# An antibody Fv against a Rhynchospora SCP domain-containing protein

An arginine stands among acidic and aromatic neighbours on a helix of the target, an SCP domain-containing protein from Rhynchospora. The binder is an antibody Fv. All structures and outcomes here come from computational prediction, and none is measured.

Target sequence: MARSKSSLTFLLFLSSLLAITIAQNSVQDIIKAHNEVRAEVDLPPLRWSKKLARYARAYAKQRVNDCRTVHSGGVFGENLFWGNPGGLFLIDAIYRWAEEKQFYDYNTNKCVAGEKCGHYTQLVWARTQRVGCAKETCHNGDDFMICNYSPAGNIKGQKPY

Starting Fv: VH: QVQLKESGPDLVQPSQTLSLTCTVSGFSLITYVIHWVRQPPGKGLEWVGTLRYMDRTVYNSALKSRLSISRDTSKNQVFLKLSSLETEDTAMYYCTRELYFEDYGYALGYWGQGTSVTVSS VL: DIQMTQTTSSLSASLGDRVTFSCRASQDIRKYLNWYQQKPDGTVKLLIFYASKLESGVPSRFSGSGSGTDYSLTIANLEQEDFATYFCQQSYNLLYTFGSGTKLEIK

The predicted pose of the binder on its target:
């Protein structure tokens, strides 16, 4: 039936558009969020790495039972986020990491006492070139989110930029 | 210091579109989440909607079809547009900035003083 | 949508008293429950987040408790400045909802 073929073609087109939009939102938005933060300190943009994303996803799957932000211990730079309750996007984690800028003192290369700033310094690590991220929903409904970076940032004694 | 200030018309007519502005200072709109909350006279607080990162929006289900929240980060402004106004849209309108507490979730930590809007023929 | 119920619309109490406000959620909200104070001039302030955590600058006479669906706010040693309306609000999901509020009247 001509109407059925047109409807199937339309449904397949809509399905493809949705898939492309979802993929663009996850990867393009992750890159845009990082590069907005990096542009504030005049750094070049990061590029997406499928290798880092596969690493991030594999580790996130290991954490779904406890959802704890324990570092993987690998060779890549790494930012972790626990989103509770769930339903957040990876860009929510990235912008929360960026808020740590308020606790970073560039002149001393230290965090404000009692505060964290290492997620921010990884975001603005000048020599880092690539990023890959993943999100998994934990069994309790919270989100575990991870981004890995190469070359790794946050080298002791070095400023990010 | 974090500040939010609402502005807009104090009197509008039914069927028109309400346009409110929240002007912020002391923080970047790029990295923070803004909400609109309203309070009809003699009633409680009602969450209207959220402008999240990268212009993602979440709207109150009852208002969603008439509501648009947007921003201009270069002017430090967040906008509320509510179309097809009804008298029940008469309220004090607040903008507020979300706080995130690691492990403890979200709350509305910084509030504007509010702006009064009357919808009346 | 998650409904937040504050069945008491107003309370009356004397200075120095202990008062408790109740709030119930239509489902388990896992302690993602906040309390706000609205002064008569319309000023709104966060008091409590995550059911029991005090926001910075909030006097220690304020406390919160609860879990699951049932939550409460307590003011010990009531002071004149505590004359206000108190709202609970869930942040369990991104579709925030408030209770209807309980007005505290000081005699």
């Amino acid at each position: 039936m001509a109407r059925s073929k047109s409807s199937l073609t339309f449904l397949l087109f809509l399905s493809s558009l949705l898939a492309i939009t979802i993929a663009q939102n996850s990867v393009q938005d992750i890159i845009k969020a990082h590069n907005e933060v990096r542009a504030e300190v005049d750094l070049p943009p990061l590029r997406w790495s499928k290798k880092l994303a596969r690493y991030a996803r594999a580790y996130a799957k290991q954490r779904v039972n406890d959802c704890r932000t324990v570092h993987s211990g690998g060779v890549f730079g790494e930012n972790l986020f626990w989103g509770n309750p769930g339903g957040l996007f990876l860009i929510d984690a990235i912008y929360r990491w960026a808020e740590e800028k308020q606790f970073y003192d560039y002149n001393t290369n230290k965090c404000v006492a009692g505060e964290k700033c290492g997620h921010y310094t990884q975001l603005v690590w000048a020599r880092t070139q690539r990023v890959g991220c993943a999100k998994e929903t934990c069994h309790n409904g919270d989100d575990f989110m991870i981004c890995n970076y190469s070359p790794a940032g946050n080298i002791k004694g070095q400023k990010p930029y | 210091q974090v500040q939010l200030k609402e502005s807009g018309p104090d009197l509008v007519q039914p069927s028109q579109t309400l346009s409110l502005t929240c002007t912020v200072s002391g923080f970047s709109l790029i990295t923070y989440v803004i909400h609109w909350v309203r309070q009809p006279p003699g009633k409680g607080l009602e969450w209207v909607g959220t402008l999240r990162y990268m212009d993602r929006t979440v709207y109150n289900s009852a208002l969603k079809s008439r509501l648009s929240i947007s921003r201009d980060t270069s002017k430090n402004q967040v906008f509320l547009k509510l179309s097809s106004l009804e008298t029940e849209d008469t309220a004090m309108y607040y903008c507020t900035r979300e706080l995130y507490f690691e492990d403890y979730g979200y709350a509305l930590g910084y509030w504007g003083q509010g702006t009064s809007v009357t919808v009346s023929s | 949508d998650i409904q937040m119920t504050q069945t008491t619309s107003s309370l009356s109490a004397s200075l120095g008293d202990r008062v408790t406000f109740s709030c119930r959620a239509s489902q388990d909200i896992r302690k993602y429950l906040n309390w706000y104070q609205q002064k008569p001039d319309g000023t709104v302030k966060l008091l409590i987040f995550y059911a029991s955590k005090l926001e910075s600058g909030v006097p220690s006479r304020f406390s919160g408790s609860g879990s699951g669906t049932d939550y409460s706010l307590t003011i010990a040693n009531l002071e004149q400045e505590d004359f206000a309306t108190y709202f609970c609000q869930q942040s369990y999901n991104l579709l925030y909802t408030f209770g209807s509020g309980t007005k505290l009247e000081i005699k």

HC and LC mark the binder's heavy and light chains, each numbered sequentially, and unprefixed residues belong to the target. The arginine, R96, initially forms a salt bridge with HC E98 and lies against HC Y53, HC Y100 and HC Y106. Nearby, D92 pairs with HC R52 and HC R56, while D142 pairs with LC R30.

## 1. HC R52N + HC Y100H + LC Y92F

HC R52N + HC Y100H + LC Y92F gives a far poorer predicted binder than the start, which remains the running best. The original residues respectively pair with D92, rest against F81 and R96, and contact P85. The candidate cannot be placed reliably, so its contacts are unknown. Losing a positive charge and shrinking a ring may both contribute.

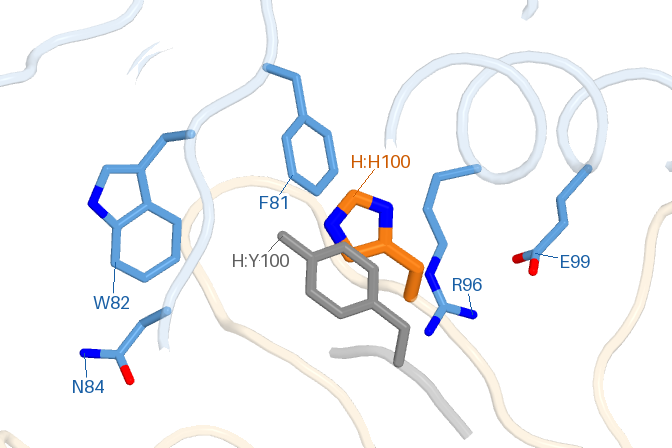
HC Y100H, with the old side chain in gray, the new one in orange, and target residues including F81, W82 and R96 in blue. Each close-up shows one of several predicted models, with close polar atoms joined by dashes; the text counts only contacts that most of the models share.

## 2. LC Y32F

LC Y32F is a predicted gain and is carried forward. In CDR-L1, the tyrosine only grazes N84, P85 and D142, whereas phenylalanine settles against N84. Only the hydroxyl is removed, suggesting that this spot suits a ring without a polar tip that is costly to bury.

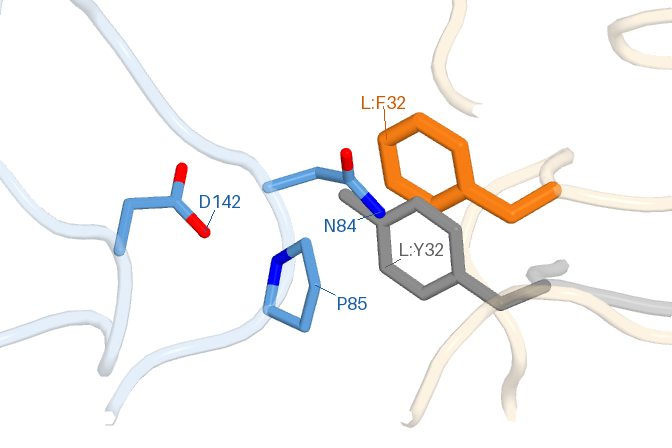
LC Y32F beside N84, P85 and D142.

## 3. HC Y53R + LC Y92E + LC N93W

With HC Y53R + LC Y92E + LC N93W, the Fv is expected to be a weaker binder, and the running best stands. The CDR-H2 arginine forms salt bridges with D92 and E99 but gives up the tyrosine's packing and hydrogen bond with R96. LC E92 meets P85, and LC W93 meets G86. Ring contact with R96 may matter more than added charge pairs, although the light-chain mutations could also be responsible.

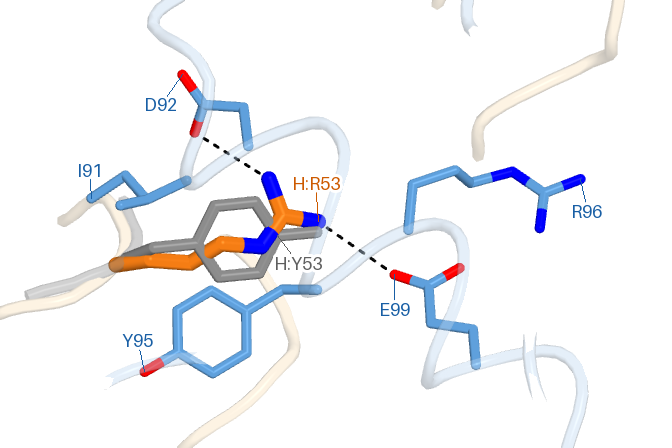
HC Y53R among D92, Y95, R96 and E99.

## 4. HC Y32F + HC Y53F

HC Y32F + HC Y53F makes a better predicted binder and becomes the running best. HC F32, in CDR-H1, keeps its contact with E99 and adds Q102, while HC T31 now reaches A98. HC F53 still lies across D92, Y95 and R96, without the hydrogen bonds to R96 and E99. Those bonds appear dispensable, though neither mutation is tested alone.

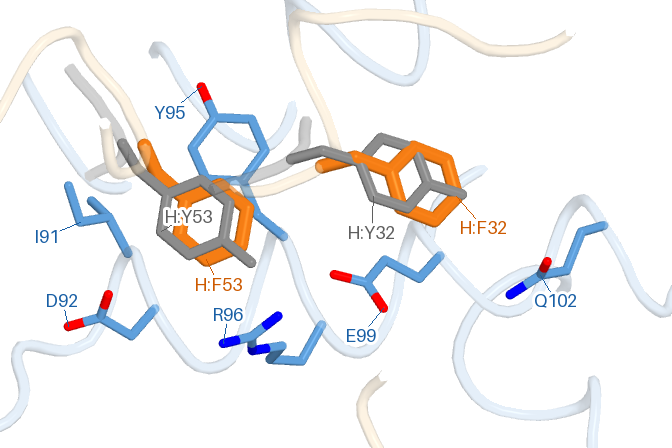
HC Y32F + HC Y53F with Y95, R96, E99 and Q102.

## 5. HC R52G + HC F53V + LC F32Y

HC R52G + HC F53V + LC F32Y produces a large predicted loss and is dropped. No dependable model of the complex emerges. Glycine cannot supply the D92 salt bridge, valine lacks the ring that covers D92, Y95 and R96, and LC Y32 restores the hydroxyl near N84. Their separate costs are unresolved.

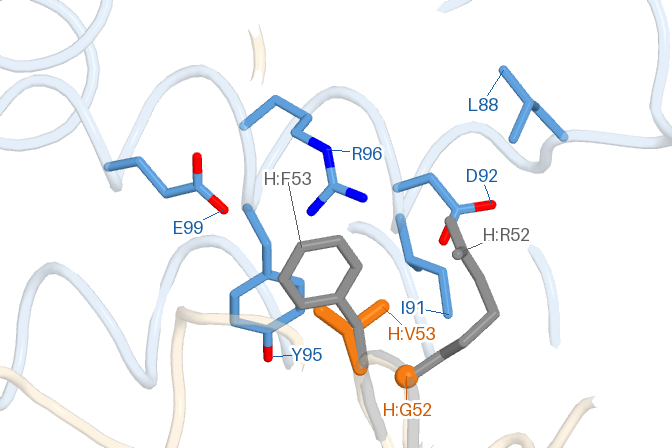
HC R52G + HC F53V near D92, Y95 and R96.

## 6. HC L99R + HC D103R + LC N93T

The candidate with HC L99R + HC D103R + LC N93T is expected to be a stronger binder, and all three mutations are kept. HC position 99 has no persistent target contact before or after. Also in CDR-H3, HC position 103 trades a glancing contact with W82 for proximity to K116, a normally unfavorable pairing of positive charges. LC position 93 loses its faint contact with P85, while LC Y92 gains a backbone hydrogen bond to N84. These contacts do not clearly explain the gain.

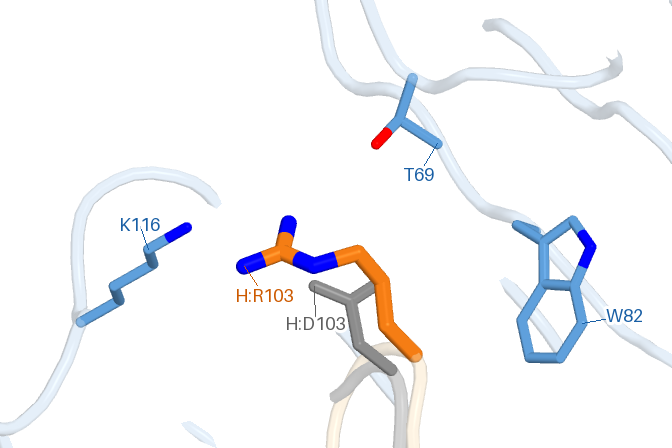
HC D103R with T69, W82 and K116.

## 7. HC F53M + HC Y104V

HC F53M + HC Y104V is a poorer predicted binder and is set aside. Methionine retains Y95 and R96 but loses D92. HC V104 brushes W82, where the tyrosine has no lasting contact. Elsewhere, HC S28 loses its hydrogen bond to E40, and HC F32 and HC R97 release Q102. A flexible chain may brace the target helix less well than a flat ring.

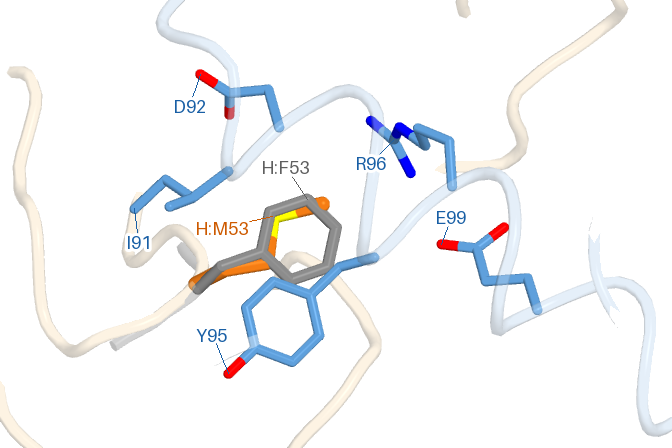
HC F53M beside D92, Y95 and R96.

## 8. HC Y106I + LC F32Y

HC Y106I + LC F32Y brings a predicted loss, leaving the running best unchanged. Isoleucine hardly reaches R96, which the CDR-H3 tyrosine lies against, and LC Y32 keeps N84 but loses W82. Reduced packing at either place could matter, and candidate 2 already favors phenylalanine at the light-chain position.

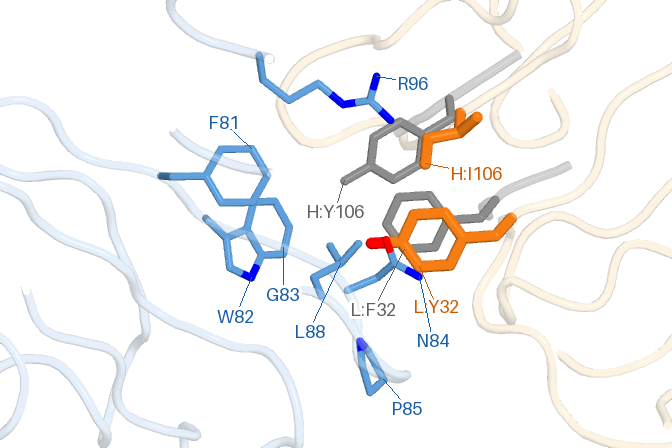
HC Y106I + LC F32Y with W82, N84 and R96.

## 9. LC F32W

LC F32W leaves predicted binding about the same and is not adopted. Tryptophan holds N84 but loses W82, which HC R103 now contacts. The position appears to accommodate a larger ring without profiting from it.

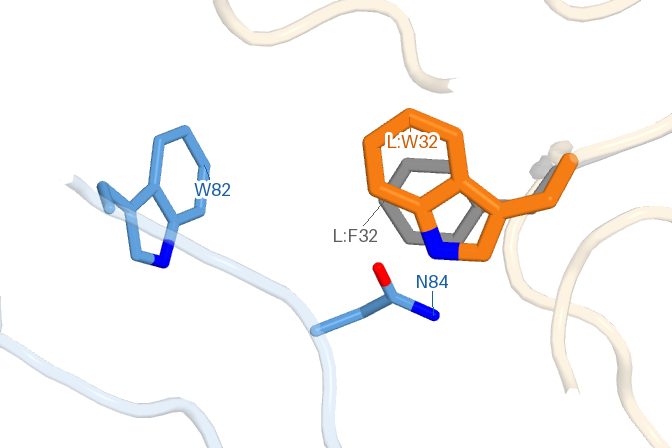
LC F32W next to W82 and N84.

## 10. HC E98A + LC R30Y

HC E98A + LC R30Y is expected to be a much weaker binder and is discarded. The salt bridges from HC E98 to R96 and from LC R30 to D142 vanish, and neither replacement engages the target steadily. HC F53 also loses R96, although HC Y106 gains a hydrogen bond to it. One or both charge pairs are probably important.

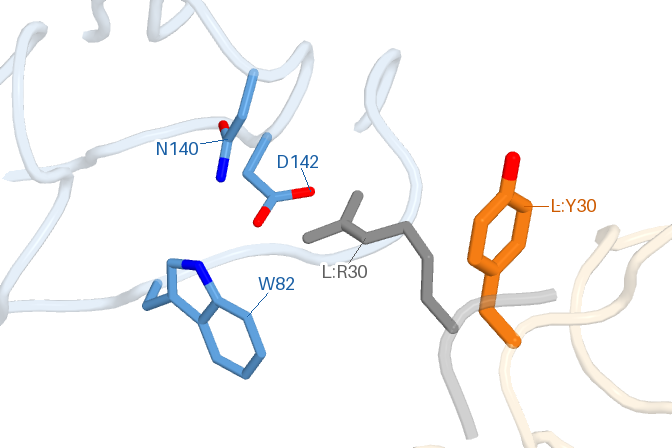
LC R30Y near W82, N140 and D142.

## 11. HC F53Y + LC R30S

A predicted loss follows HC F53Y + LC R30S, so neither mutation is kept. Tyrosine restores the hydrogen bonds to R96 and E99, while the short, neutral serine abandons D142. The lost salt bridge is a plausible cause, but the returning hydroxyl may carry its own cost.

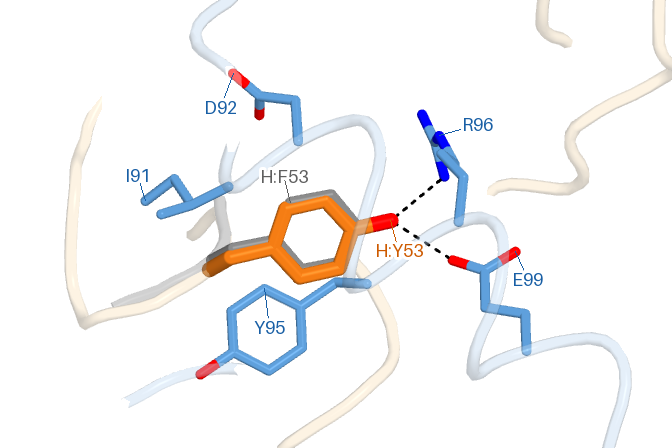
HC F53Y with D92, Y95, R96 and E99.

## 12. HC F32L + LC L94I

HC F32L + LC L94I yields a poorer predicted binder, and the running best holds. Leucine fails to maintain the ring's contacts with E99 and Q102. Its CDR-H1 neighbours loosen too, HC S28 from E40 and HC T31 from Y95 and A98. LC position 94 merely shifts a marginal contact from G86 and L88 to P85, making the heavy-chain mutation the likelier cause.

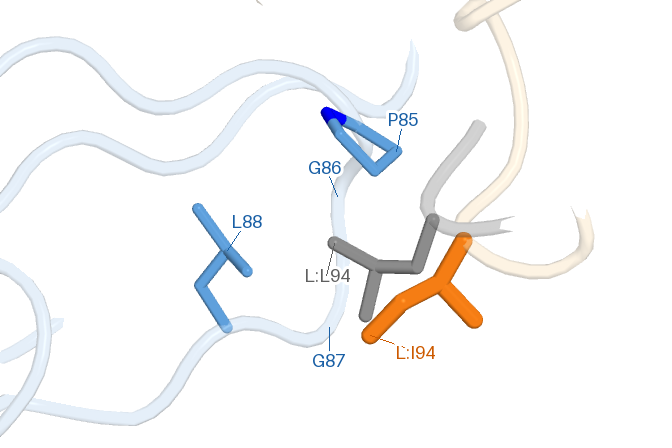
LC L94I beside P85, G86, G87 and L88.

## 13. HC T31Y + HC M54I + HC R97T

HC T31Y + HC M54I + HC R97T is a predicted loss and goes no further. HC Y31 hydrogen-bonds to E40 and contacts A98 and E99 but leaves Y95, while HC F32 loses E99 and Q102. HC I54 keeps I91 and Y95 without methionine's reach to D29, K32 and A33. HC T97 lacks the arginine's hydrogen bond to Q102. The new contacts apparently cannot offset these losses.

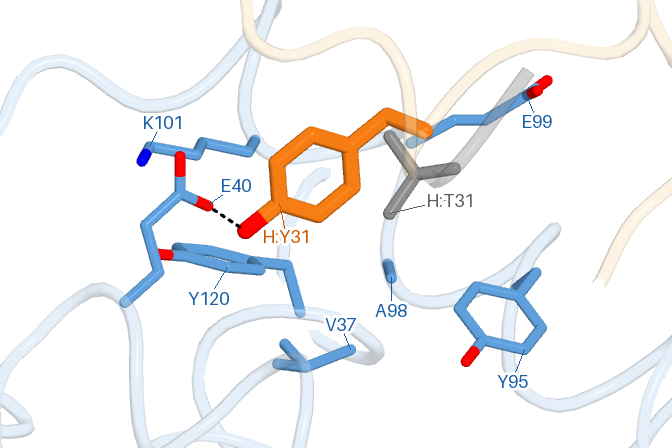
HC T31Y among E40, Y95, A98 and E99.

## 14. HC F53I + HC R56Y

HC F53I + HC R56Y is a far poorer predicted binder and is not retained. Isoleucine contacts only Y95, giving up D92 and R96. HC Y56 keeps I91 and hydrogen-bonds to D29 but loses F89. Removing both a ring and a positive charge from CDR-H2 may suit this acidic surface badly.

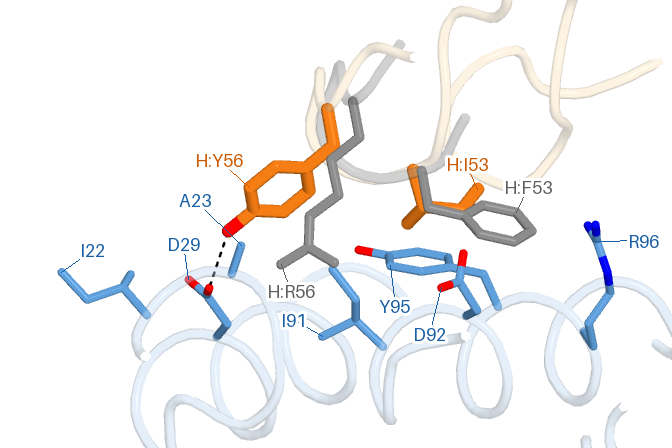
HC F53I + HC R56Y with D29, I91, D92, Y95 and R96.

## 15. HC T31I + HC L108I + LC Y92F

HC T31I + HC L108I + LC Y92F gives a predicted gain and becomes the running best. HC I31 contacts Y95 and A98 as threonine does, but its nonpolar surface may match them better. HC position 108 still has no steady contact. LC F92 loses the backbone hydrogen bond and only skims N84 and P85. HC R103 settles onto W82, as it also does in several poorer candidates, so the source of the gain is uncertain.

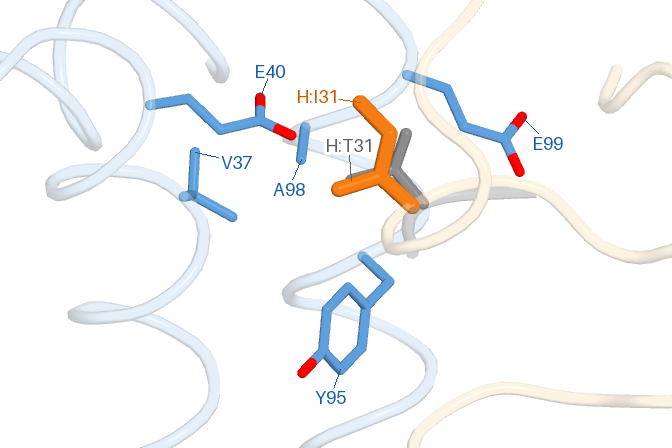
HC T31I near E40, Y95 and A98.

## The final design and what the target favors

Candidate 15 is the best overall and a far better predicted binder than the start. It carries HC T31I + HC Y32F + HC Y53F + HC L99R + HC D103R + HC L108I + LC Y32F + LC Y92F + LC N93T.

Final Fv: VH: QVQLKESGPDLVQPSQTLSLTCTVSGFSLIIFVIHWVRQPPGKGLEWVGTLRFMDRTVYNSALKSRLSISRDTSKNQVFLKLSSLETEDTAMYYCTRERYFERYGYAIGYWGQGTSVTVSS VL: DIQMTQTTSSLSASLGDRVTFSCRASQDIRKFLNWYQQKPDGTVKLLIFYASKLESGVPSRFSGSGSGTDYSLTIANLEQEDFATYFCQQSFTLLYTFGSGTKLEIK

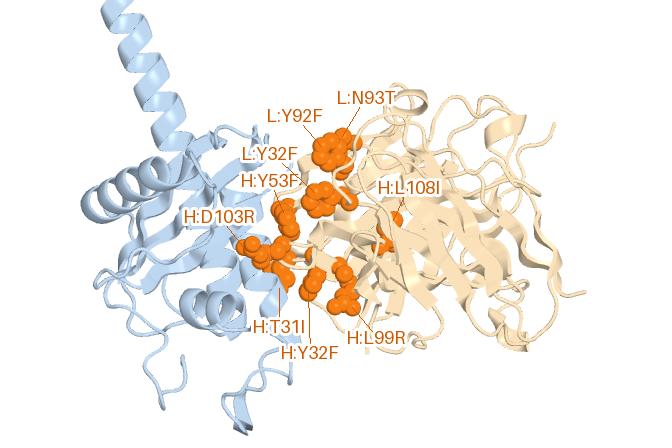
The final complex, with the target in pale blue, the binder in pale orange and side chains that differ from the start as orange spheres.

The predictions favor surrounding R96 with aromatic rings at HC positions 53, 100 and 106, together with an acid at HC 98. They also favor keeping HC R52 and HC R56 opposite D92, and LC R30 opposite D142. The long HC M54 reaches across D29, K32, A33, I91 and Y95, while HC S28 and HC R97 hydrogen-bond to E40 and Q102.

Phenylalanine is the favored ring at HC 32, HC 53 and LC 32, with tryptophan tolerated at the last, and isoleucine fits at HC 31. Only LC 32 is tested in isolation, so the other preferences are inferred from combinations.

The predictions argue against replacing interface rings with aliphatic side chains, removing established salt bridges, or trading packing around R96 for extra polar contacts.